A minibinder series against a Serratia response regulator

The target was a response regulator transcription factor from Serratia, possibly represented here by only part of the protein.

Target sequence: MDTINKVIKPSVYIIDEHPIVRDSLATLISSRLGMRVIGSPENNLDLLVEIVNEKPGLIILDVNMSTMKVISSIKRECKNTKILVYSGSNEGVYSRRVSQMGANGFISRKHSFEVLLNAINLIVNDINCFPSYSDHSDGVQLGVFSQLSKREVSIAIALAKGLKNHEISKFFNISAKTVSSHKRNILEKLNIHSVIDLVGLLEVNDIID

Starting minibinder, 68 residues: MEKWEVGDIRFLRYSKGDRALLAMIFKGKRGWTLFLFDKDGDYLFHSSSPTLTPEKFEKLAEALLEFV

The two are predicted to dock like this:
């Protein structure tokens, strides 16, 4: 049984170009978390002005080049606004950069909605939610690893560290054909094209350097 | 216990009876990074720390063998 104190729940502003994503998130957040969701303008040119006027407690934001710049502007103008980056097109390749700009968390859309809801609860309670930060606790991983099986995580790490298929095969005692199959599945699940992209994804998520 | 290296990466395989842990240890910007896998090669967890050294991890891995 959840005994949450009755505290003013933050208003939530959702910035995503896809109406279905906005509507789904708004419904989920309102029904499961009891937070009031403020819509977003149809065009992004008015975004910062509206945010400054509304002063939402939480912003859920998709990552792209234009929205990335707005993170630091929002934090400068609205110091108390929490920012969760919720990325669907993308590898989470921007996780470290959005953290440096002042975002409070990063969640890939490939994860279940339960992961997203948990991250929102942590963030509104002043706990930043990035994959590398959450990895210091026992147990649950957030971020890039939740899309992969435990075996796929193992292979992804080895690939990103530059191990050749036969080295991976030896370390994990699996065939080279199995390594190749896992590699293909990892790239597909993460929506990336190459091991070079995988290295970048894991670096920006602080999984590797 | 088996130890070997590939490049700058240290690999360890710890076993006691039927239990085993596999580890990958390398140095990064934030200090040493540890990845831990069970006997089947399934990912268990990872950690990075300025204070985690390979020697400290060897002690930790023996204790962690109880949880796989």
């Amino acid at each position: 049984m959840d005994t949450i104190n009755k505290v003013i729940k933050p208003s939530v502003y959702i910035i995503d170009e896809h109406p279905i994503v906005r509507d789904s998130l708004a419904t989920l957040i309102s029904s499961r978390l009891g937070m009031r969701v403020i819509g977003s303008p149809e065009n992004n040119l008015d975004l910062l002005v509206e945010i400054v006027n509304e002063k939402p407690g939480l912003i859920i934001l998709d990552v792209n080049m234009s929205t990335m710049k707005v993170i630091s502007s929002i934090k400068r103008e609205c110091k108390n606004t929490k920012i969760l980056v919720y990325s669907g097109s993308n590898e989470g390749v921007y996780s470290r950069r959005v953290s440096q700009m002042g975002a409070n968390g990063f969640i890939s859309r490939k994860h279940s909605f339960e992961v997203l809801l948990n991250a929102i609860n942590l963030i509104v309670n002043d706990i930043n939610c990035f994959p590398s930060y959450s990895d210091h606790s026992d147990g649950v991983q957030l971020g890039v690893f939740s899309q992969l099986s435990k075996r796929e995580v193992s292979i992804a790490i080895a690939l990103a560290k530059g191990l050749k298929n036969h080295e991976i095969s030896k370390f994990f005692n699996i065939s080279a054909k199995t390594v190749s199959s896992h590699k293909r599945n990892i790239l597909e699940k993460l929506n990336i094209h190459s091991v070079i992209d995988l290295v970048g994804l894991l670096e920006v998520n602080d999984i590797i350097d | 216990m088996e130890k070997w290296e590939v490049g700058d990466i240290r690999f360890l395989r710890y076993s006691k009876g039927d239990r085993a842990l596999l580890a990958m240890i390398f140095k990064g910007k934030r200090g040493w990074t540890l990845f831990l896998f069970d006997k089947d090669g399934d990912y268990l967890f990872h950690s990075s720390s300025p204070t985690l050294t390979p020697e400290k991890f060897e002690k930790l891995a023996e204790a962690l063998l109880e949880f796989v």

The starting site lay on the target's helical stretch from K150 to F172 and its tail from D206 to D209. The binder's strands covered hydrophobic target residues, including I157, A158 and F171, while its loops met the charged edges. All structures and binding outcomes here were computed, and none was measured.

Mutant 1. A23F and Y43M were made in the starting binder, the initial working design. Binder A23 had grazed target F171, while loop residue Y43 had rested on target V153 and I157 and formed backbone hydrogen bonds with K150 and S154. Predicted binding dropped, and neither change was kept. No reliable pose emerged, so crowding at position 23 and loss of the tyrosine ring both remained possible causes.

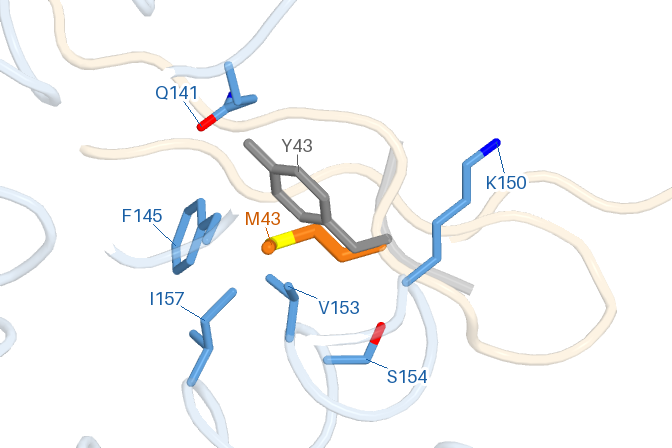
Y43M near target K150, V153, S154 and I157, with the old side chain gray, the new one orange and target residues blue. In every panel, a dashed line is a polar contact in that particular model; the text follows the consensus of the predictions, so the two can differ.

Mutant 2. W4Q and F26L replaced two aromatic strand residues that had touched target F171 and K161, respectively. The computed call on binding was unfavorable, and the working design stood. The binder could not be placed with confidence. Polar glutamine may have been a poor partner for the F171 ring, although both changes removed hydrophobic surface.

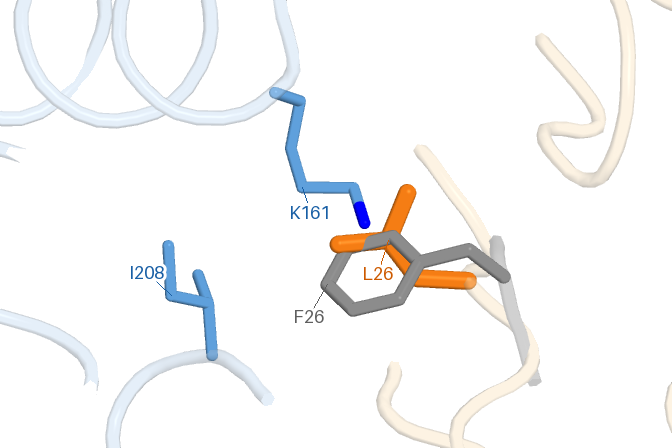
F26L beside target K161 and I208.

Mutant 3. W4M and F26L altered the same contacts with target F171 and K161. The prediction placed this mutant below the working design. Binder M4 and L26 kept those partners, and binder M24 gained target I157. Since only position 4 differed from mutant 2, methionine seemed to support a defined pose better than glutamine, but the smaller pair probably covered the target less fully than the two aromatics.

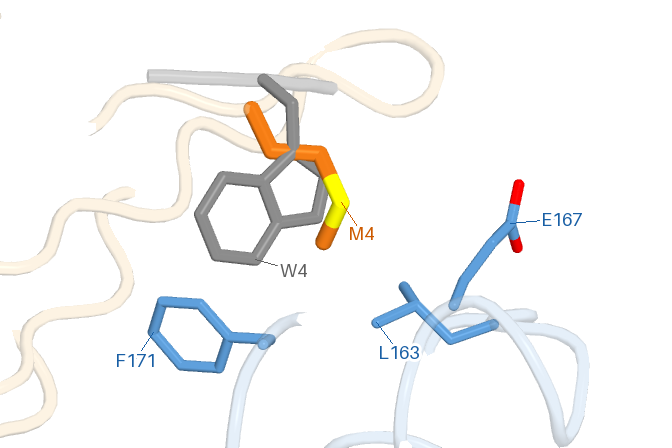
W4M beside target L163, E167 and F171.

Mutant 4. R13K and Y43E changed a strand arginine that had hydrogen-bonded to the backbone of target F171, and the tyrosine lying against target V153 and I157. The modelled effect on binding was strongly unfavorable. There was no dependable pose to inspect. Glutamate plausibly put a charge against nonpolar side chains, and lysine may have lacked arginine's reach.

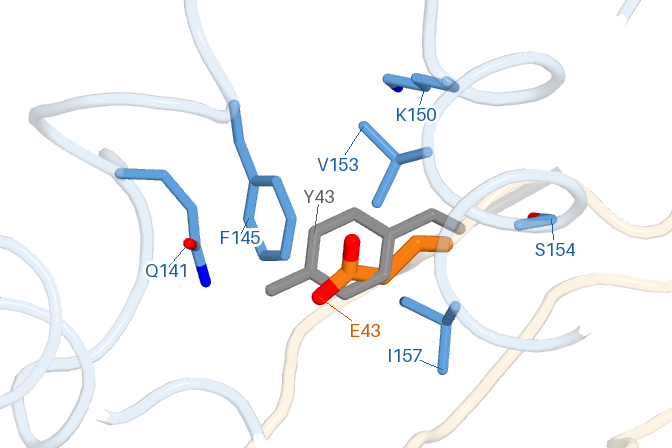
Y43E near target K150, V153, S154 and I157.

Mutant 5. L12H, at a strand position only brushing target F171, accompanied Y43R, at the contact with target V153 and I157. This variant was predicted to bind worse. Binder R43 kept the backbone bond to target S154 but traded the tyrosine's other contacts for target Y133. Binder D42 lost its salt bridge to target R151, while binder W4 gained target K170. The new contacts apparently did not repay the disruption of the loop, though L12H may also have contributed.

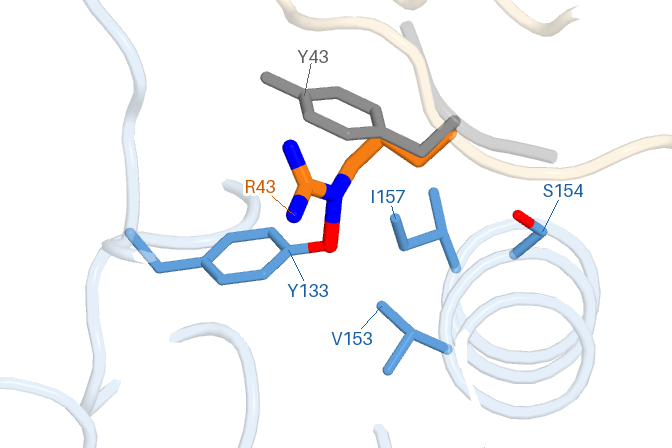
Y43R with target Y133, V153, S154 and I157.

Mutant 6. M24F and F35M changed neighboring strands, where M24 had touched target A158 and F35 had covered target I157 and I207. Predicted binding fell sharply, and no trustworthy pose was obtained. The exchange preserved composition, suggesting that the placement of a rigid ring and a flexible chain mattered more than overall hydrophobicity.

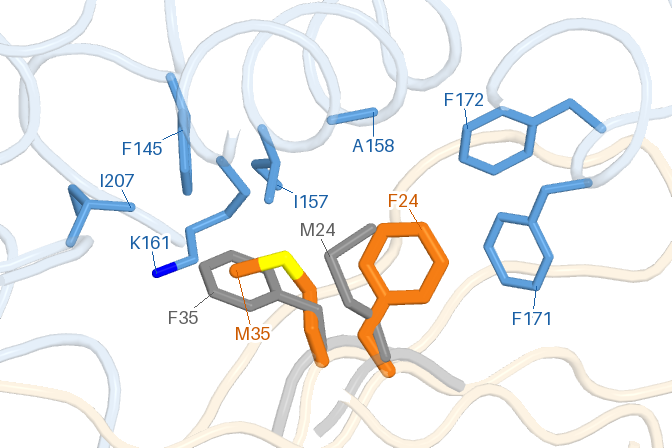
M24F and F35M among target F145, I157, A158 and I207.

Mutant 7. L22Y alone replaced a leucine on the third strand that had leaned on target F171. The computed verdict was unfavorable, so the starting binder remained the working design. Tyrosine still touched F171, and the contacts did not explain the loss. Its larger ring or its hydroxyl may have fitted poorly.

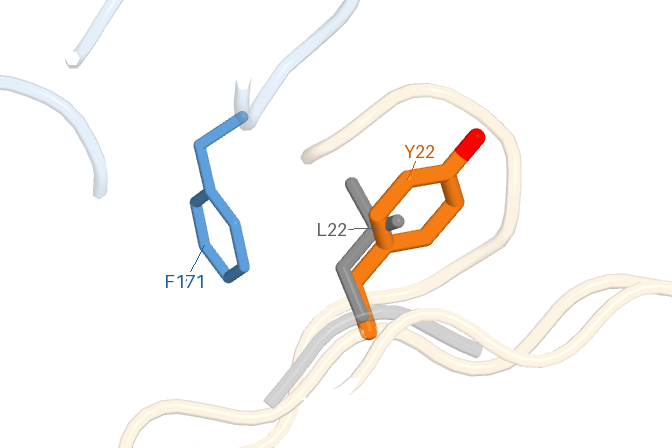
L22Y beside target F171.

Mutant 8. F35T and Y43F changed two residues that had shared target I157, with F35 also reaching target I207 and Y43 target V153. Modelling put this mutant far below the working design and left its pose uncertain. Small, polar threonine looked more disruptive than removal of the tyrosine hydroxyl, but neither change was tested alone.

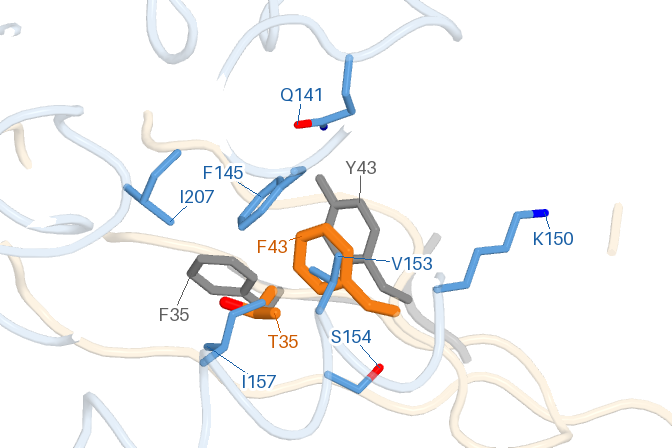
Y43F and F35T among target F145, V153, I157 and I207.

Mutant 9. G28R replaced a loop glycine that had scarcely reached target D209, and H46M replaced a fifth-strand histidine with no consistent target partner. The predicted effect was favorable, and this became the working design. Binder R28 formed salt bridges with target D206 and D209 and lay against I208, while binder M46 met target S132. A long, positive side chain seemed well suited to the acidic tail, although this pair alone could not assign credit.

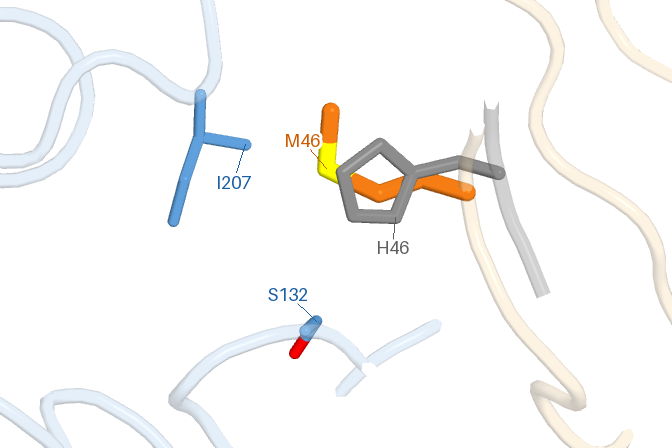
H46M near target S132 and I207.

Mutant 10. M46H restored histidine where methionine had touched target S132. The variant was expected to bind better and was carried forward. The pose shifted, bringing binder H46 against target F145 and I207, binder F35 against F145, and binder F26 and F37 against target I157. Binder V6, R13 and Y43 each gave up some contact. Only G28R now separated this design from the start, so arginine accounted for the earlier predicted gain, and methionine had apparently held it back.

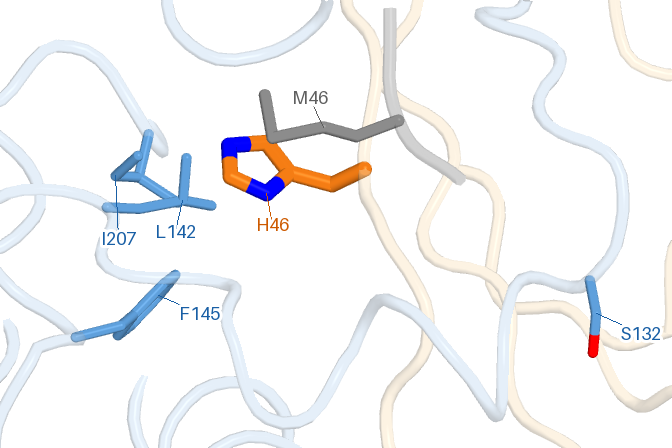
M46H with target S132, L142, F145 and I207.

Mutant 11. G41D changed a loop glycine whose backbone had bonded to target S154, and F45W enlarged a strand residue resting on target I127 and Y133. Computed binding dropped steeply, and both were discarded. Binder D41 kept the bond and touched target F172, but W45 only skimmed target I127, N128 and F130. Binder F26 and F37 lost target I157, and binder L44 lost target Y133. A charge beside the F172 ring, lost glycine flexibility or tryptophan's bulk could each have unsettled the sheet.

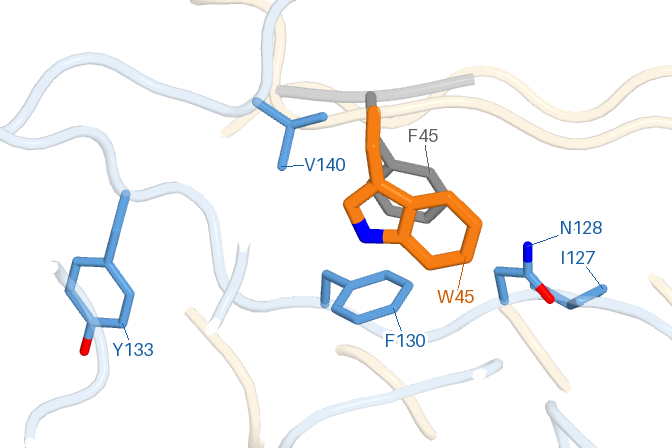
F45W near target I127, N128, F130 and Y133.

Mutant 12. F11L shortened a strand residue touching target L163 and F171, and S47I replaced a strand serine hydrogen-bonded to the backbone of target D126. The modelled call was favorable, and both changes entered the working design. In a shifted pose, L11 kept its partners and I47 met target L122. Binder V6 gained target L163 and E167, and binder R13 bonded to the backbone of target K170, while binder L44 and F45 left target Y133 and F45 also left I127. New hydrophobic contact or easier seating near F171 may have helped, but the two changes were not separated.

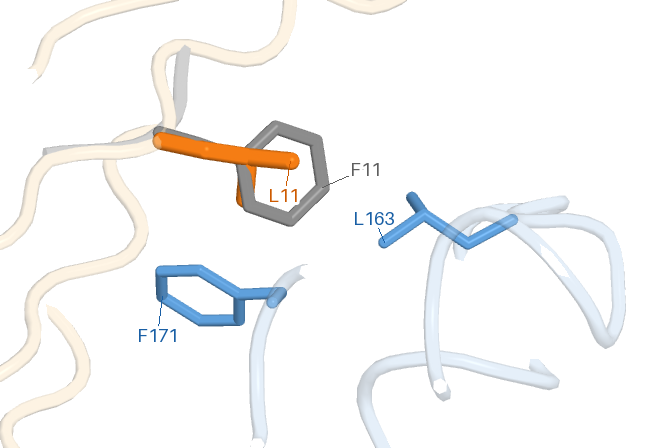
F11L beside target L163 and F171.

Mutant 13. F45I removed a ring that now lay on target N118 and L122. The prediction placed it about level with the working design, which kept F45. The pose moved, I45 had no lasting target contact, and binder L64 and F67 lost target N121. These contacts therefore seemed to contribute little.

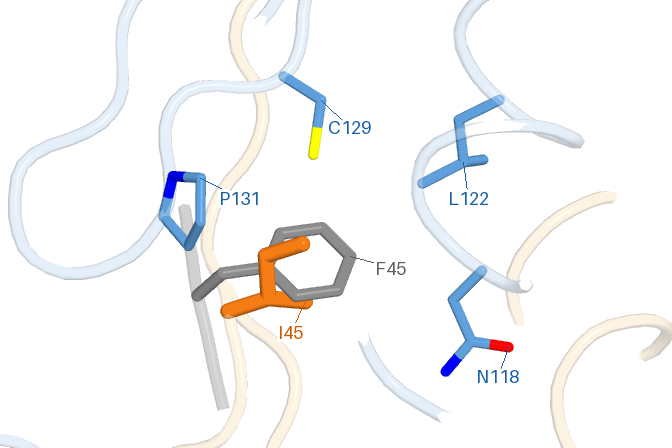
F45I near target N118, L122, C129 and P131.

Mutant 14. L60I altered a binder helix residue touching target L122 and I127. The computed effect on binding was roughly neutral, and leucine stayed. I60 retained only I127, binder I47 also reached that residue, and binder L64 moved from target N121 to N118. The similar side chain probably redistributed the packing at little cost.

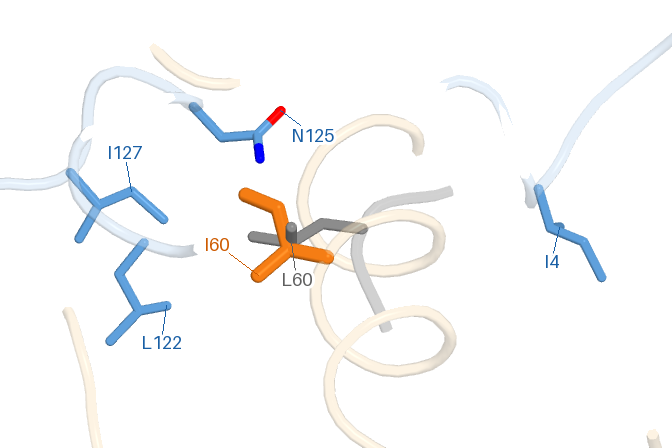
L60I near target I4, L122, N125 and I127.

Mutant 15. E62D shortened a helix residue that had made no regular contact with the target. The variant was predicted to bind worse and was set aside. D62 also lacked a partner, but binder I47, L60 and L64 lost target L122, I127 and N121, respectively, while contacts appeared with target V115, D126 and C129. Aspartate favors helices less than glutamate does, so the effect may have passed through the binder's fold.

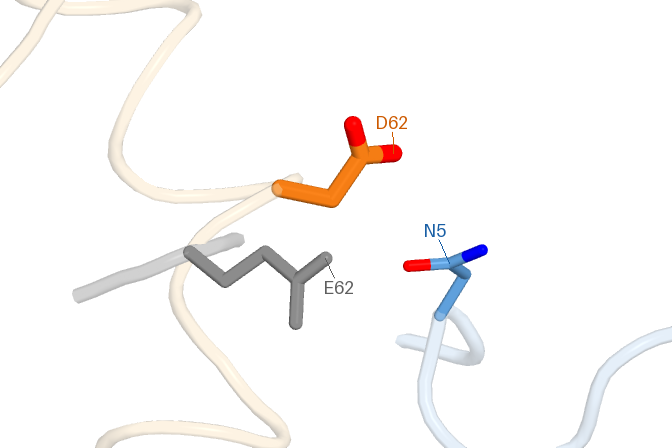
E62D with target N5.

Mutant 16. L22Y was made in the current background, where leucine touched both target F171 and F172. Predicted binding dropped, and leucine was retained. Tyrosine kept both partners, while binder R13 gained packing with target F171 and binder F57 with target I127. As in mutant 7, the contacts offered no explanation, though the repeat suggested a poor fit for tyrosine itself.

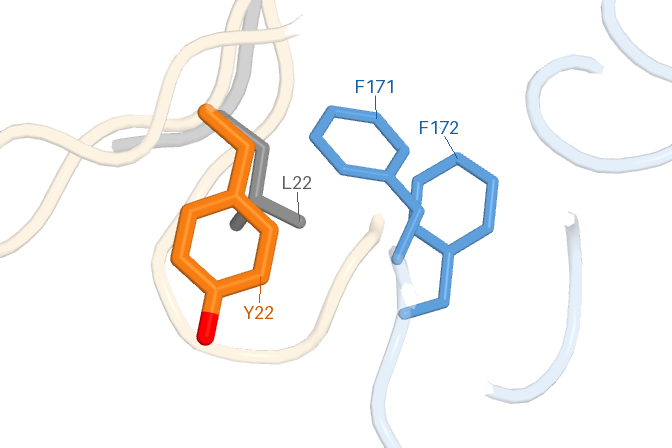
L22Y beside target F171 and F172.

The best design was mutant 12, which carried F11L, G28R and S47I. It had a confidently modelled interface and was predicted to bind far better than the start.

Final sequence: MEKWEVGDIRLLRYSKGDRALLAMIFKRKRGWTLFLFDKDGDYLFHISSPTLTPEKFEKLAEALLEFV

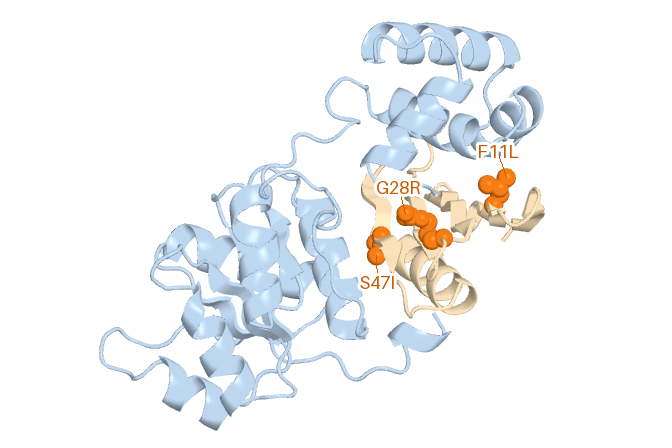
The whole final complex, with the target pale blue, the binder pale orange and side chains that differ from the start as orange spheres.

For this target, the predictions favored a hydrophobic sheet over target I157, A158, L163, F171 and F172, with binder aromatics at positions 4, 26, 35 and 37, leucines at 11 and 22, and methionine at 24. At the edges, they favored binder R28 against the acidic tail, the best-supported single gain, along with R13 bonded to the target backbone and an intact binder D40 to Y43 loop against target K150, R151 and S154. Histidine was preferred to methionine at binder position 46, and isoleucine at 47 was favored together with L11. Positions 45 and 60 tolerated isoleucine.

The predictions disfavored tyrosine at binder position 22 and aspartate at helix position 62. On the weaker evidence of paired changes, they also argued against replacing Y43, shrinking W4 and F26, removing the ring at 35, or combining aspartate at 41 with tryptophan at 45.